# Antibody Fv variants against a DUF551 domain-containing protein

Target, DUF551 domain-containing protein: MNEWISVTERLPEHEYGESTDVLTVDLYGVMRVLYFDGSNWCWLNGEPLVTIRVAPITHWMSLPNIPGDELTKEV

Starting Fv, with heavy (HC) and light (LC) chains each numbered sequentially: VH: EVQLVESGGGLVQPGGSLRLSCAASGYTISLYAMNWVRQAPGKGLEWVGRIIPAIRSTQYSGKFKGRFTISADTSKNTAYLQMNSLRAEDTAVYYCARTNFGEGGTLDVWGQGTLVTVSS VL: DIQMTQSPSSLSASVGDRVTITCRSSQSINVGGDDNWLEWYQQKPGKAPKLLIYKASYLESGVPSRFSGSGSGTDFTLTISSLQPEDFATYYCFQNYSFPLTFGQGTKVEIK

Backbone model:
């Protein structure tokens, strides 16, 4: 079961410069699929979400497994 | 009615410290950002920095980094500007102003300002 | 840092005059070809600044329609179509495109 993680507690791991894609929610409740690049939350096309003018990301959580992952468990 | 009220200004000697308060009413500060903007006598406006209380994020103009610290207490609906190592050139009226993310980051509500005078 | 340069520094005008103030940014503050992150603020002596215009051309609620903003990229204009007695003030442009956020030096509009 996924739980919201506060950005003030921890950020997604970004060992290679970019996190995995995660579900985020901003201060106004808007959810987006984004990744963290060590400095910025980014759209999947690589463009940063600009926090000067847009409500900040407050929480994130791991995305659910894609459907194909369940088929590989049996091996 | 949305209001911001600054307080804590006054006369202080060079090298001294002062903490300004910005008390908000009519809204919850955790839903916005709070900025500090100053204005030296007879001079223009100068952005000092801001805080987003909900995520405890701060940004500063590099001119003030290391001497000034912005904080907030959401339980008191109040933001603060801690000023250390004050200099004569820090003499100014200090305003707080909130960021309205719904208008693309405007400073839509301002306080009346509080005067800080740094003089021996 | 983005420098915001206003022109003129001051002007004298009479009630009813058309007033134009310019603001130039040291680099483009346009995003995506549409949004210009430029605001105009009015400040009367002894008072806090007041938002007039955001995104270069959008009028803030409660601001008289004689105020208008235009421009794109690096060159921006505030226009007061018919100056009123309450419009004698100092006007500042402001960019919220990138940190640090910066104001222009101000343009003082004085009575002739």
């Amino acid at each position: 079961m996924n739980e919201w993680i506060s950005v003030t507690e921890r950020l997604p791991e970004h060992e290679y410069g970019e996190s995995t894609d995660v579900l985020t929610v901003d201060l106004y409740g808007v959810m987006r699929v984004l990744y963290f690049d060590g400095s910025n939350w980014c759209w999947l096309n690589g463009e940063p979400l600009v926090t000067i003018r847009v409500a900040p990301i407050t929480h994130w959580m791991s995305l659910p497994n894609i459907p194909g992952d369940e088929l590989t468990k049996e091996v | 009615e949305v209001q911001l009220v600054e307080s804590g200004g006054g006369l202080v000697q060079p090298g001294g410290s002062l903490r300004l308060s910005c008390a908000a009413s009519g809204y919850t500060i955790s839903l916005y950002a709070m900025n500090w903007v100053r204005q030296a006598p007879g001079k223009g406006l100068e952005w000092v920095g801001r805080i987003i209380p909900a995520i405890r994020s701060t940004q500063y103009s590099g001119k003030f980094k290391g001497r000034f610290t912005i904080s907030a207490d959401t339980s008191k609906n109040t933001a603060y500007l801690q000023m250390n190592s004050l200099r004569a050139e820090d003499t100014a009226v200090y305003y707080c102003a909130r960021t309205n993310f719904g208008e693309g980051g405007t400073l839509d509500v301002w306080g009346q300002g509080t005067l800080v005078t740094v003089s021996s | 840092d983005i420098q915001m340069t206003q022109s003129p520094s001051s002007l004298s005008a009479s009630v009813g005059d058309r007033v134009t103030i310019t603001c130039r940014s040291s680099q483009s503050i346009n995003v995506g070809g549409d949004d210009n992150w430029l605001e105009w603020y009015q400040q009367k002596p002894g008072k806090a600044p007041k938002l007039l215009i955001y995104k270069a051309s959008y009028l803030e609620s409660g601001v008289p329609s004689r105020f208008s903003g235009s421009g794109s990229g690096t060159d921006f204009t505030l226009t007061i179509s018919s100056l009123q007695p309450e419009d004698f003030a100092t006007y500042y442009c402001f960019q919220n495109y990138s940190f640090p956020l910066t104001f222009g030096q101000g343009t003082k509009v004085e009575i002739k």

All structures and binding outcomes described here are computational predictions, not measurements.

## 1. Variant HC G102R

HC G102R ranks higher than the starting design. Gly102 in CDR-H3 only grazes target Tyr28, whereas arginine packs against it, plausibly because its long chain and flat guanidinium group suit an aromatic ring. HC Arg50 also gains a hydrogen bond to the backbone of target Ile52. This variant becomes the incumbent.

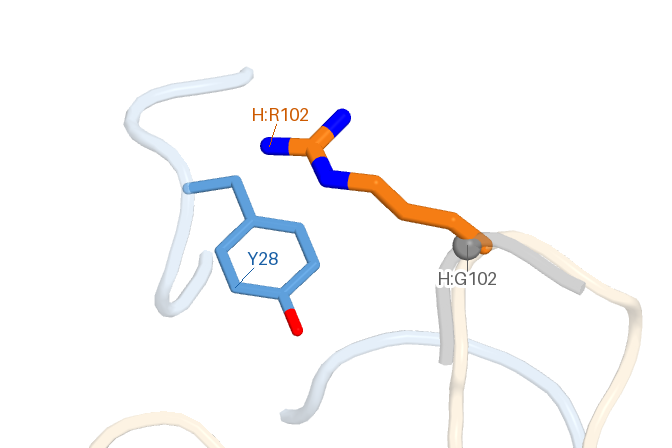
HC G102R beside target Tyr28, with the old side chain in gray, the new one in orange and the target in blue. Dashes in these pictures mark polar contacts in a single prediction; the discussion ignores those that don't recur across predictions.

## 2. Variant HC F101Y/G104D/LC W37L

HC F101Y/G104D/LC W37L ranks far lower, and the incumbent stays. HC Phe101 had packed against target Tyr28 and the stretch from Arg53 to Pro56. LC Trp37 in CDR-L1 had rested on target Arg53, which HC Gly104 only brushed. The variant adds a hydroxyl and a charge while removing an aromatic ring, but it has no reliable pose, and the three effects cannot be separated.

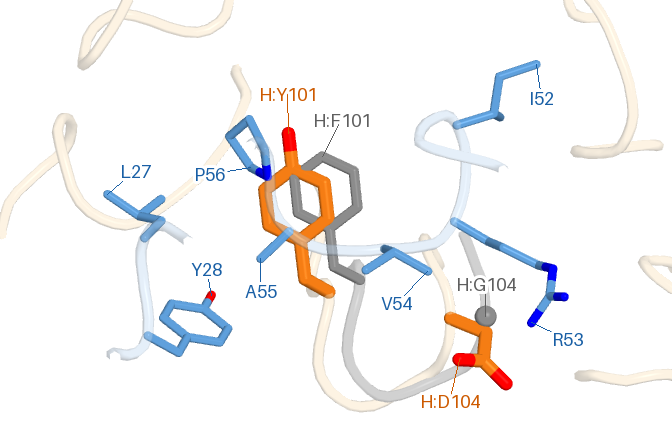
HC F101Y/G104D with target Leu27, Tyr28 and Ile52 through Pro56.

## 3. Variant HC S30Y

With HC S30Y, the modelled interaction gets much weaker, and the mutation is dropped. Ser30 in CDR-H1 makes only marginal contact with target Leu27, and with tyrosine the complex cannot be placed with confidence. A bulky ring might disturb the loop, but the contacts do not explain so large a loss.

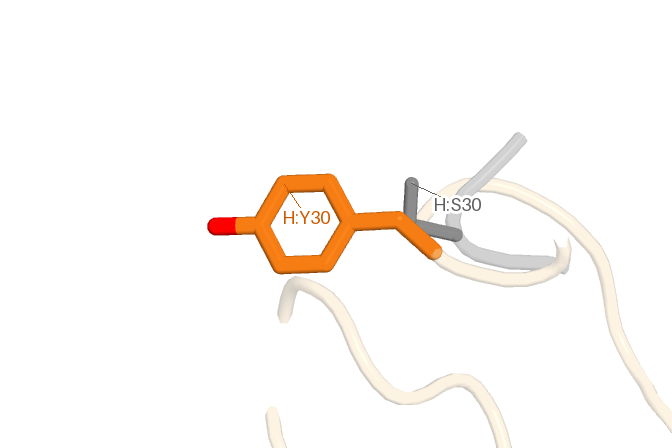
HC S30Y laid onto the incumbent's pose, with no target residue near enough to be drawn.

## 4. Variant HC R56E

HC R56E ranks about level with the incumbent, which is retained. Arginine and glutamate at this CDR-H2 position both pack against target Thr8. Since reversing the charge matters so little, the contact probably relies on the aliphatic stem that the two side chains share.

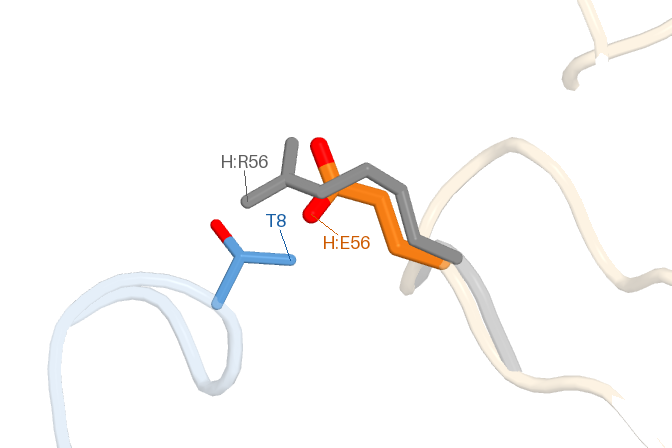
HC R56E next to target Thr8.

## 5. Variant HC R56L/F101T/LC S98I

The predicted effect of HC R56L/F101T/LC S98I is strongly negative, so none of these mutations is kept. In the incumbent, HC Arg56 contacts target Thr8, HC Phe101 covers target Tyr28 and Arg53 through Pro56, and LC Ser98 in CDR-L3 skims target Ile52. No dependable binding mode emerges for the variant. Replacing the broad phenyl ring with a small threonine is a plausible cause, though the other mutations may contribute.

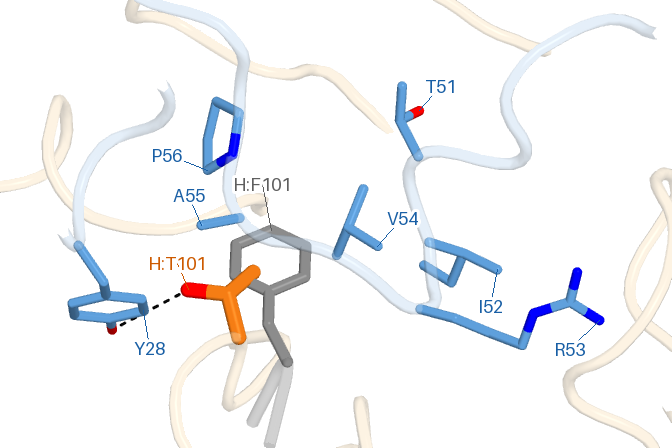
HC F101T with target Tyr28 and Thr51 through Pro56.

## 6. Variant HC R50N

HC R50N ranks much worse and is discarded. Arg50, at the start of CDR-H2, hydrogen-bonds to the backbone of target Thr51 and Ile52, while the asparagine variant has no well-defined pose. Asparagine can also donate hydrogen bonds, but it is neutral and probably too short to reach this target loop.

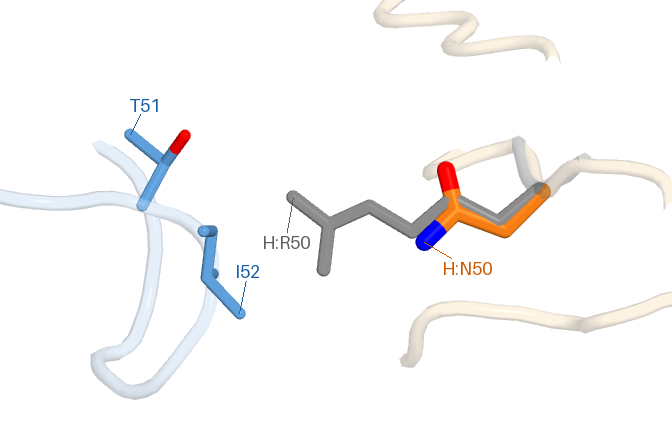
HC R50N superimposed on the incumbent's pose, near target Thr51 and Ile52.

## 7. Variant HC I55R

HC I55R is expected to hurt binding severely, leaving the incumbent in place. Ile55 in CDR-H2 packs against target Val7, Pro56 and Thr58, a largely nonpolar patch. With arginine, the placement of the antibody becomes uncertain. The patch appears to suit a compact hydrophobic side chain better than a long, charged one.

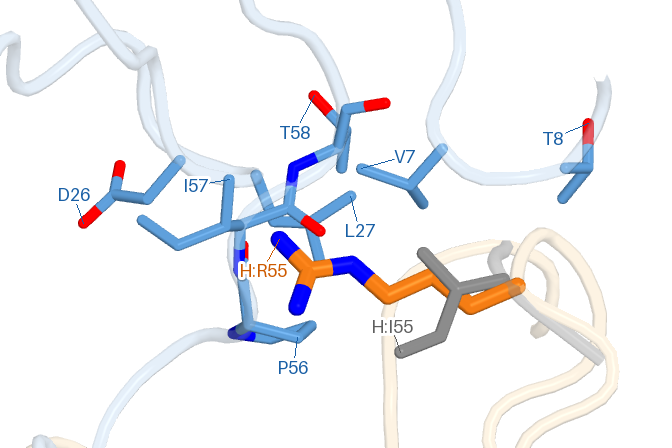
HC I55R laid onto the incumbent's pose, among target residues including Val7, Thr8, Pro56 and Thr58.

## 8. Variant HC L31V/I55W/LC W37D

HC L31V/I55W/LC W37D ranks far below the incumbent and is set aside. Three contacts are at stake: the backbone hydrogen bond from HC Leu31 to target Tyr28, the packing of HC Ile55 on target Val7, Pro56 and Thr58, and that of LC Trp37 on target Arg53. The variant yields no trustworthy pose. Tryptophan may be too large for the patch and aspartate too short to cover the arginine, but no mutation is isolated here.

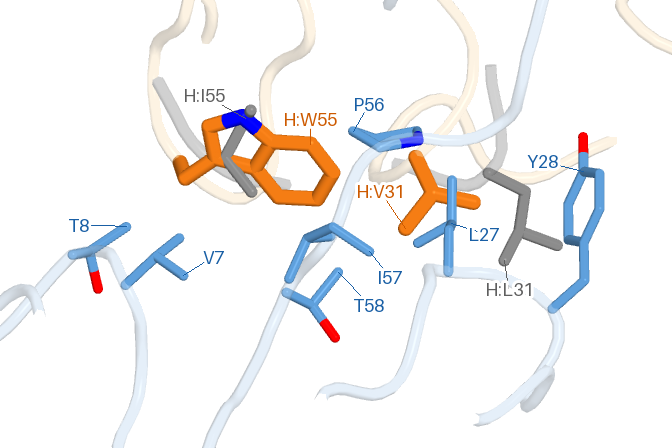
HC L31V/I55W overlaid on the incumbent's pose, with target residues including Val7, Tyr28, Pro56 and Thr58.

## 9. Variant HC R50H

HC R50H ranks worse, though by less than the asparagine variant, and is not carried forward. The hydrogen bonds from Arg50 to the backbone of target Thr51 and Ile52 again give way to an uncertain pose. Like asparagine, histidine is shorter than arginine and usually neutral, which suggests that this position needs a donor with long reach.

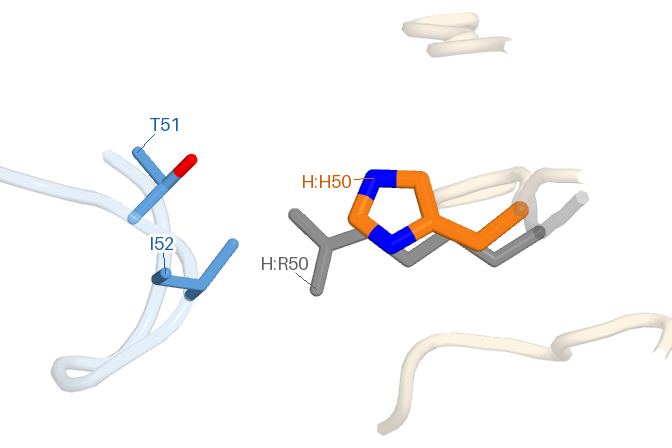
HC R50H near target Thr51 and Ile52.

## 10. Variant HC F101W/G104D/LC W37Y

For HC F101W/G104D/LC W37Y, the modelled interaction gets stronger, and this variant becomes the incumbent. HC Trp101 keeps the phenylalanine's packing on target Tyr28 and Arg53 through Pro56, extends it to Leu27, and adds hydrogen bonds to the target backbone at Thr51, Ile52 and Val54. HC Asp104, like glycine, only brushes target Arg53, while LC Tyr37 packs on it as tryptophan did.

Nearby contacts also shift. HC Arg50 gains a hydrogen bond to target Thr51 and loses the one to the Ile52 backbone, and HC Ala54 now packs on target Leu27. LC Asp35 forms a salt bridge with target Arg53, while LC Asn96 and Tyr97 lose their backbone hydrogen bonds to it. The larger indole ring, with its NH donor, is an attractive explanation, but this comparison credits only the three mutations together.

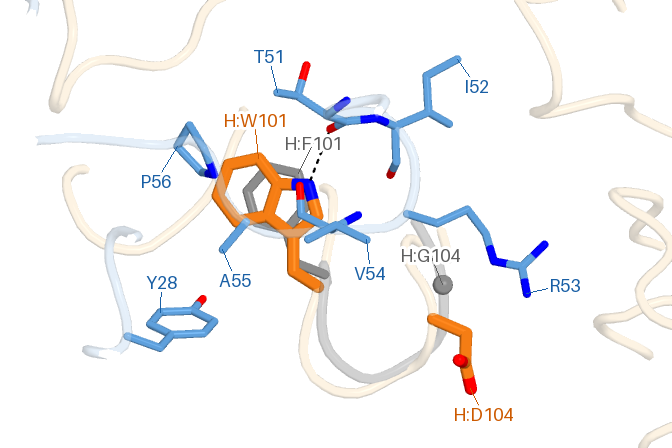
HC F101W/G104D with target Tyr28 and Thr51 through Pro56.

## 11. Variant LC Y97H

LC Y97H ranks better and takes over as the incumbent. Tyr97 in CDR-L3 had been left just grazing target Val50 and Ile52. With histidine, the backbones of both LC His97 and Asn96 hydrogen-bond to target Arg53. Because these are main-chain bonds, the smaller ring probably acts indirectly, by letting the loop settle against the arginine.

The LC Asp35 salt bridge disappears, as does the bond from HC Trp101 to the backbone of target Ile52. However, LC Lys55 no longer sits close to target Arg53, which may relieve some repulsion.

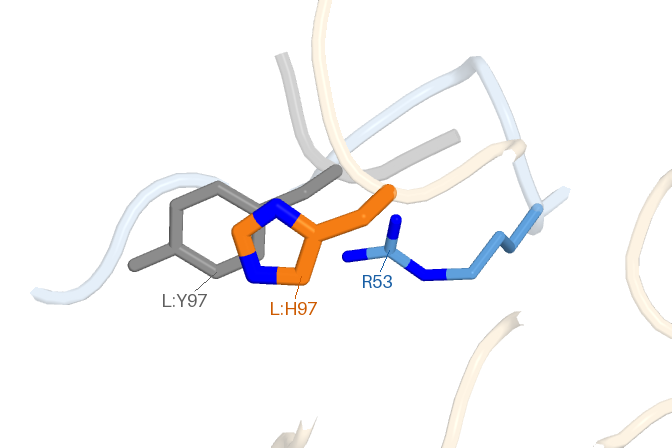
LC Y97H beside target Arg53.

## 12. Variant HC R102K

HC R102K ranks far lower, so arginine is kept. Lysine preserves the charge but holds no stable contact with the target, whereas Arg102 packs on target Tyr28. HC Arg50 and Trp101 each lose a hydrogen bond to target Thr51, although Arg50 regains one to the Ile52 backbone, and LC Asn96 moves its packing from target Ile52 to Arg53. Taken with the glycine result, this suggests that the flat guanidinium group matters more than positive charge alone.

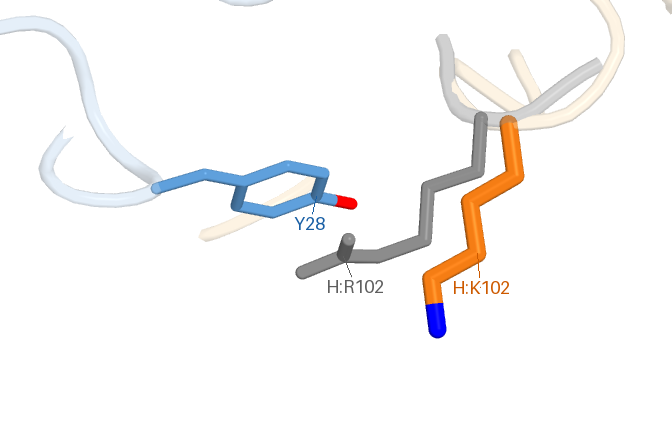
HC R102K next to target Tyr28.

## 13. Variant HC R50P/I52V/LC S98A

HC R50P/I52V/LC S98A is expected to hurt binding greatly, and the incumbent stands. HC Pro50 makes no lasting target contact, forfeiting both of arginine's hydrogen bonds to target Thr51. HC Val52 packs on target Pro56 as isoleucine did, and LC Ala98 skims target Ile52, where serine skimmed both Ile52 and Arg53. Proline, which cannot donate a hydrogen bond, is the likeliest cause given the two single mutations at HC position 50, although it is not tested alone.

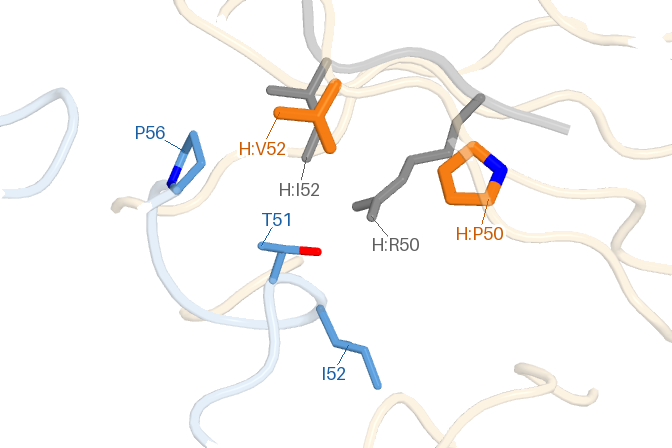
HC R50P/I52V with target Thr51, Ile52 and Pro56.

## 14. Variant LC Y37K

The predicted effect of LC Y37K is roughly neutral, and tyrosine is retained. Lysine still packs on target Arg53 but brings a like charge close to it. HC Asp104 and LC Asn96 both gain packing on that arginine, perhaps offsetting the repulsion. An aromatic ring thus seems dispensable at this position.

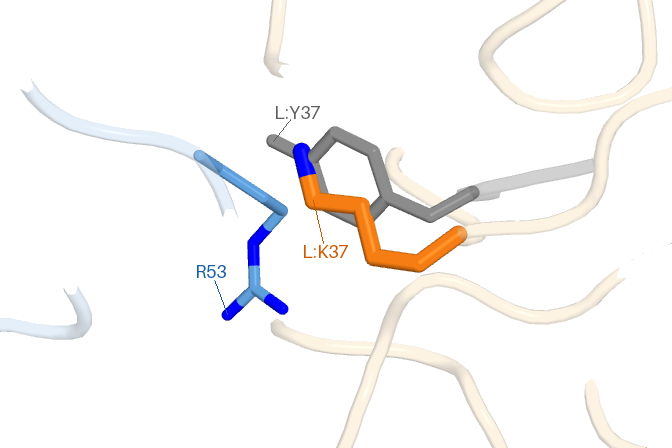
LC Y37K beside target Arg53.

## 15. Variant HC W101Y

With HC W101Y, the modelled interaction gets far weaker, and tryptophan stays. Tyrosine packs on the same target residues, Tyr28 and Arg53 through Pro56, but loses the hydrogen bonds to the backbone of Thr51 and Val54. Aromatic packing alone therefore seems insufficient: the indole's shape and donor geometry probably fit this loop in a way that a phenol does not. This single mutation supports a major role for Trp101 in variant 10.

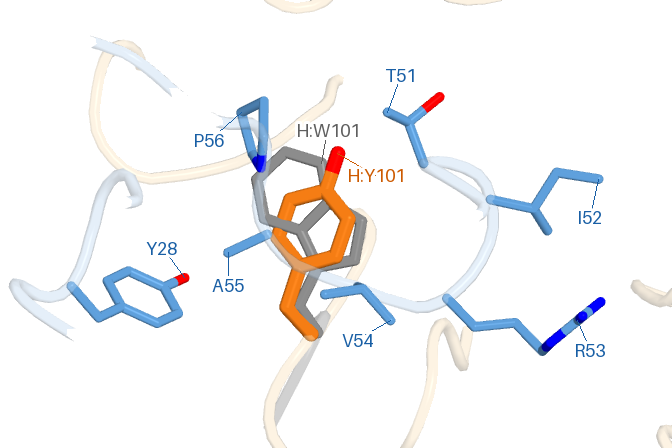
HC W101Y with target Tyr28 and Thr51 through Pro56.

## Final design and target preferences

The best design is variant 11, which carries HC F101W/G102R/G104D/LC W37Y/Y97H. It ranks far higher than the starting Fv, and its interface is predicted with moderate confidence.

Final sequence: VH: EVQLVESGGGLVQPGGSLRLSCAASGYTISLYAMNWVRQAPGKGLEWVGRIIPAIRSTQYSGKFKGRFTISADTSKNTAYLQMNSLRAEDTAVYYCARTNWREDGTLDVWGQGTLVTVSS VL: DIQMTQSPSSLSASVGDRVTITCRSSQSINVGGDDNYLEWYQQKPGKAPKLLIYKASYLESGVPSRFSGSGSGTDFTLTISSLQPEDFATYYCFQNHSFPLTFGQGTKVEIK

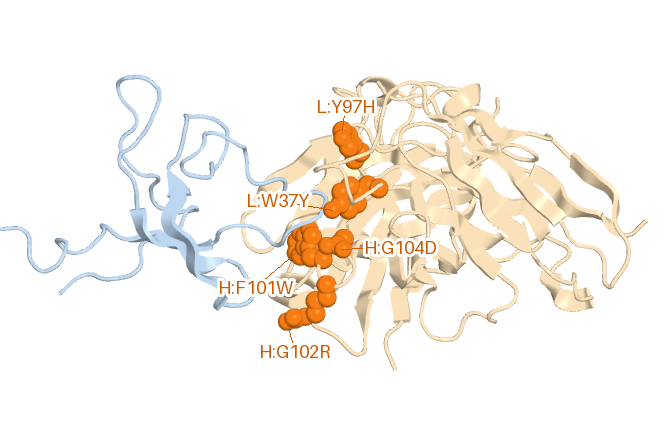
The final complex, with the target in pale blue, the binder in pale orange and side chains that differ from the start as orange spheres.

The predictions favor a binder that covers the target loop from Thr51 to Pro56, together with Tyr28, and hydrogen-bonds to that loop's backbone. At the center, they favor tryptophan at HC 101, arginine at HC 102 against target Tyr28, and arginine at HC 50 reaching target Thr51. HC Ile55 provides a compact hydrophobic contact with target Val7, Pro56 and Thr58, supported by HC Ile52 on Pro56. Histidine is preferred to tyrosine at LC 97, where CDR-L3 offers backbone hydrogen bonds to target Arg53. LC Phe99 and Leu101 pack on target Ile52, and the HC Leu31 backbone bonds to target Tyr28, although none is tested individually.

HC 56 accepts either arginine or glutamate, and LC 37 either tyrosine or lysine. The predictions disfavor shorter side chains at HC 50, arginine at HC 55 and tyrosine at HC 30, as well as the seemingly conservative substitutions of tyrosine for HC Trp101 and lysine for HC Arg102.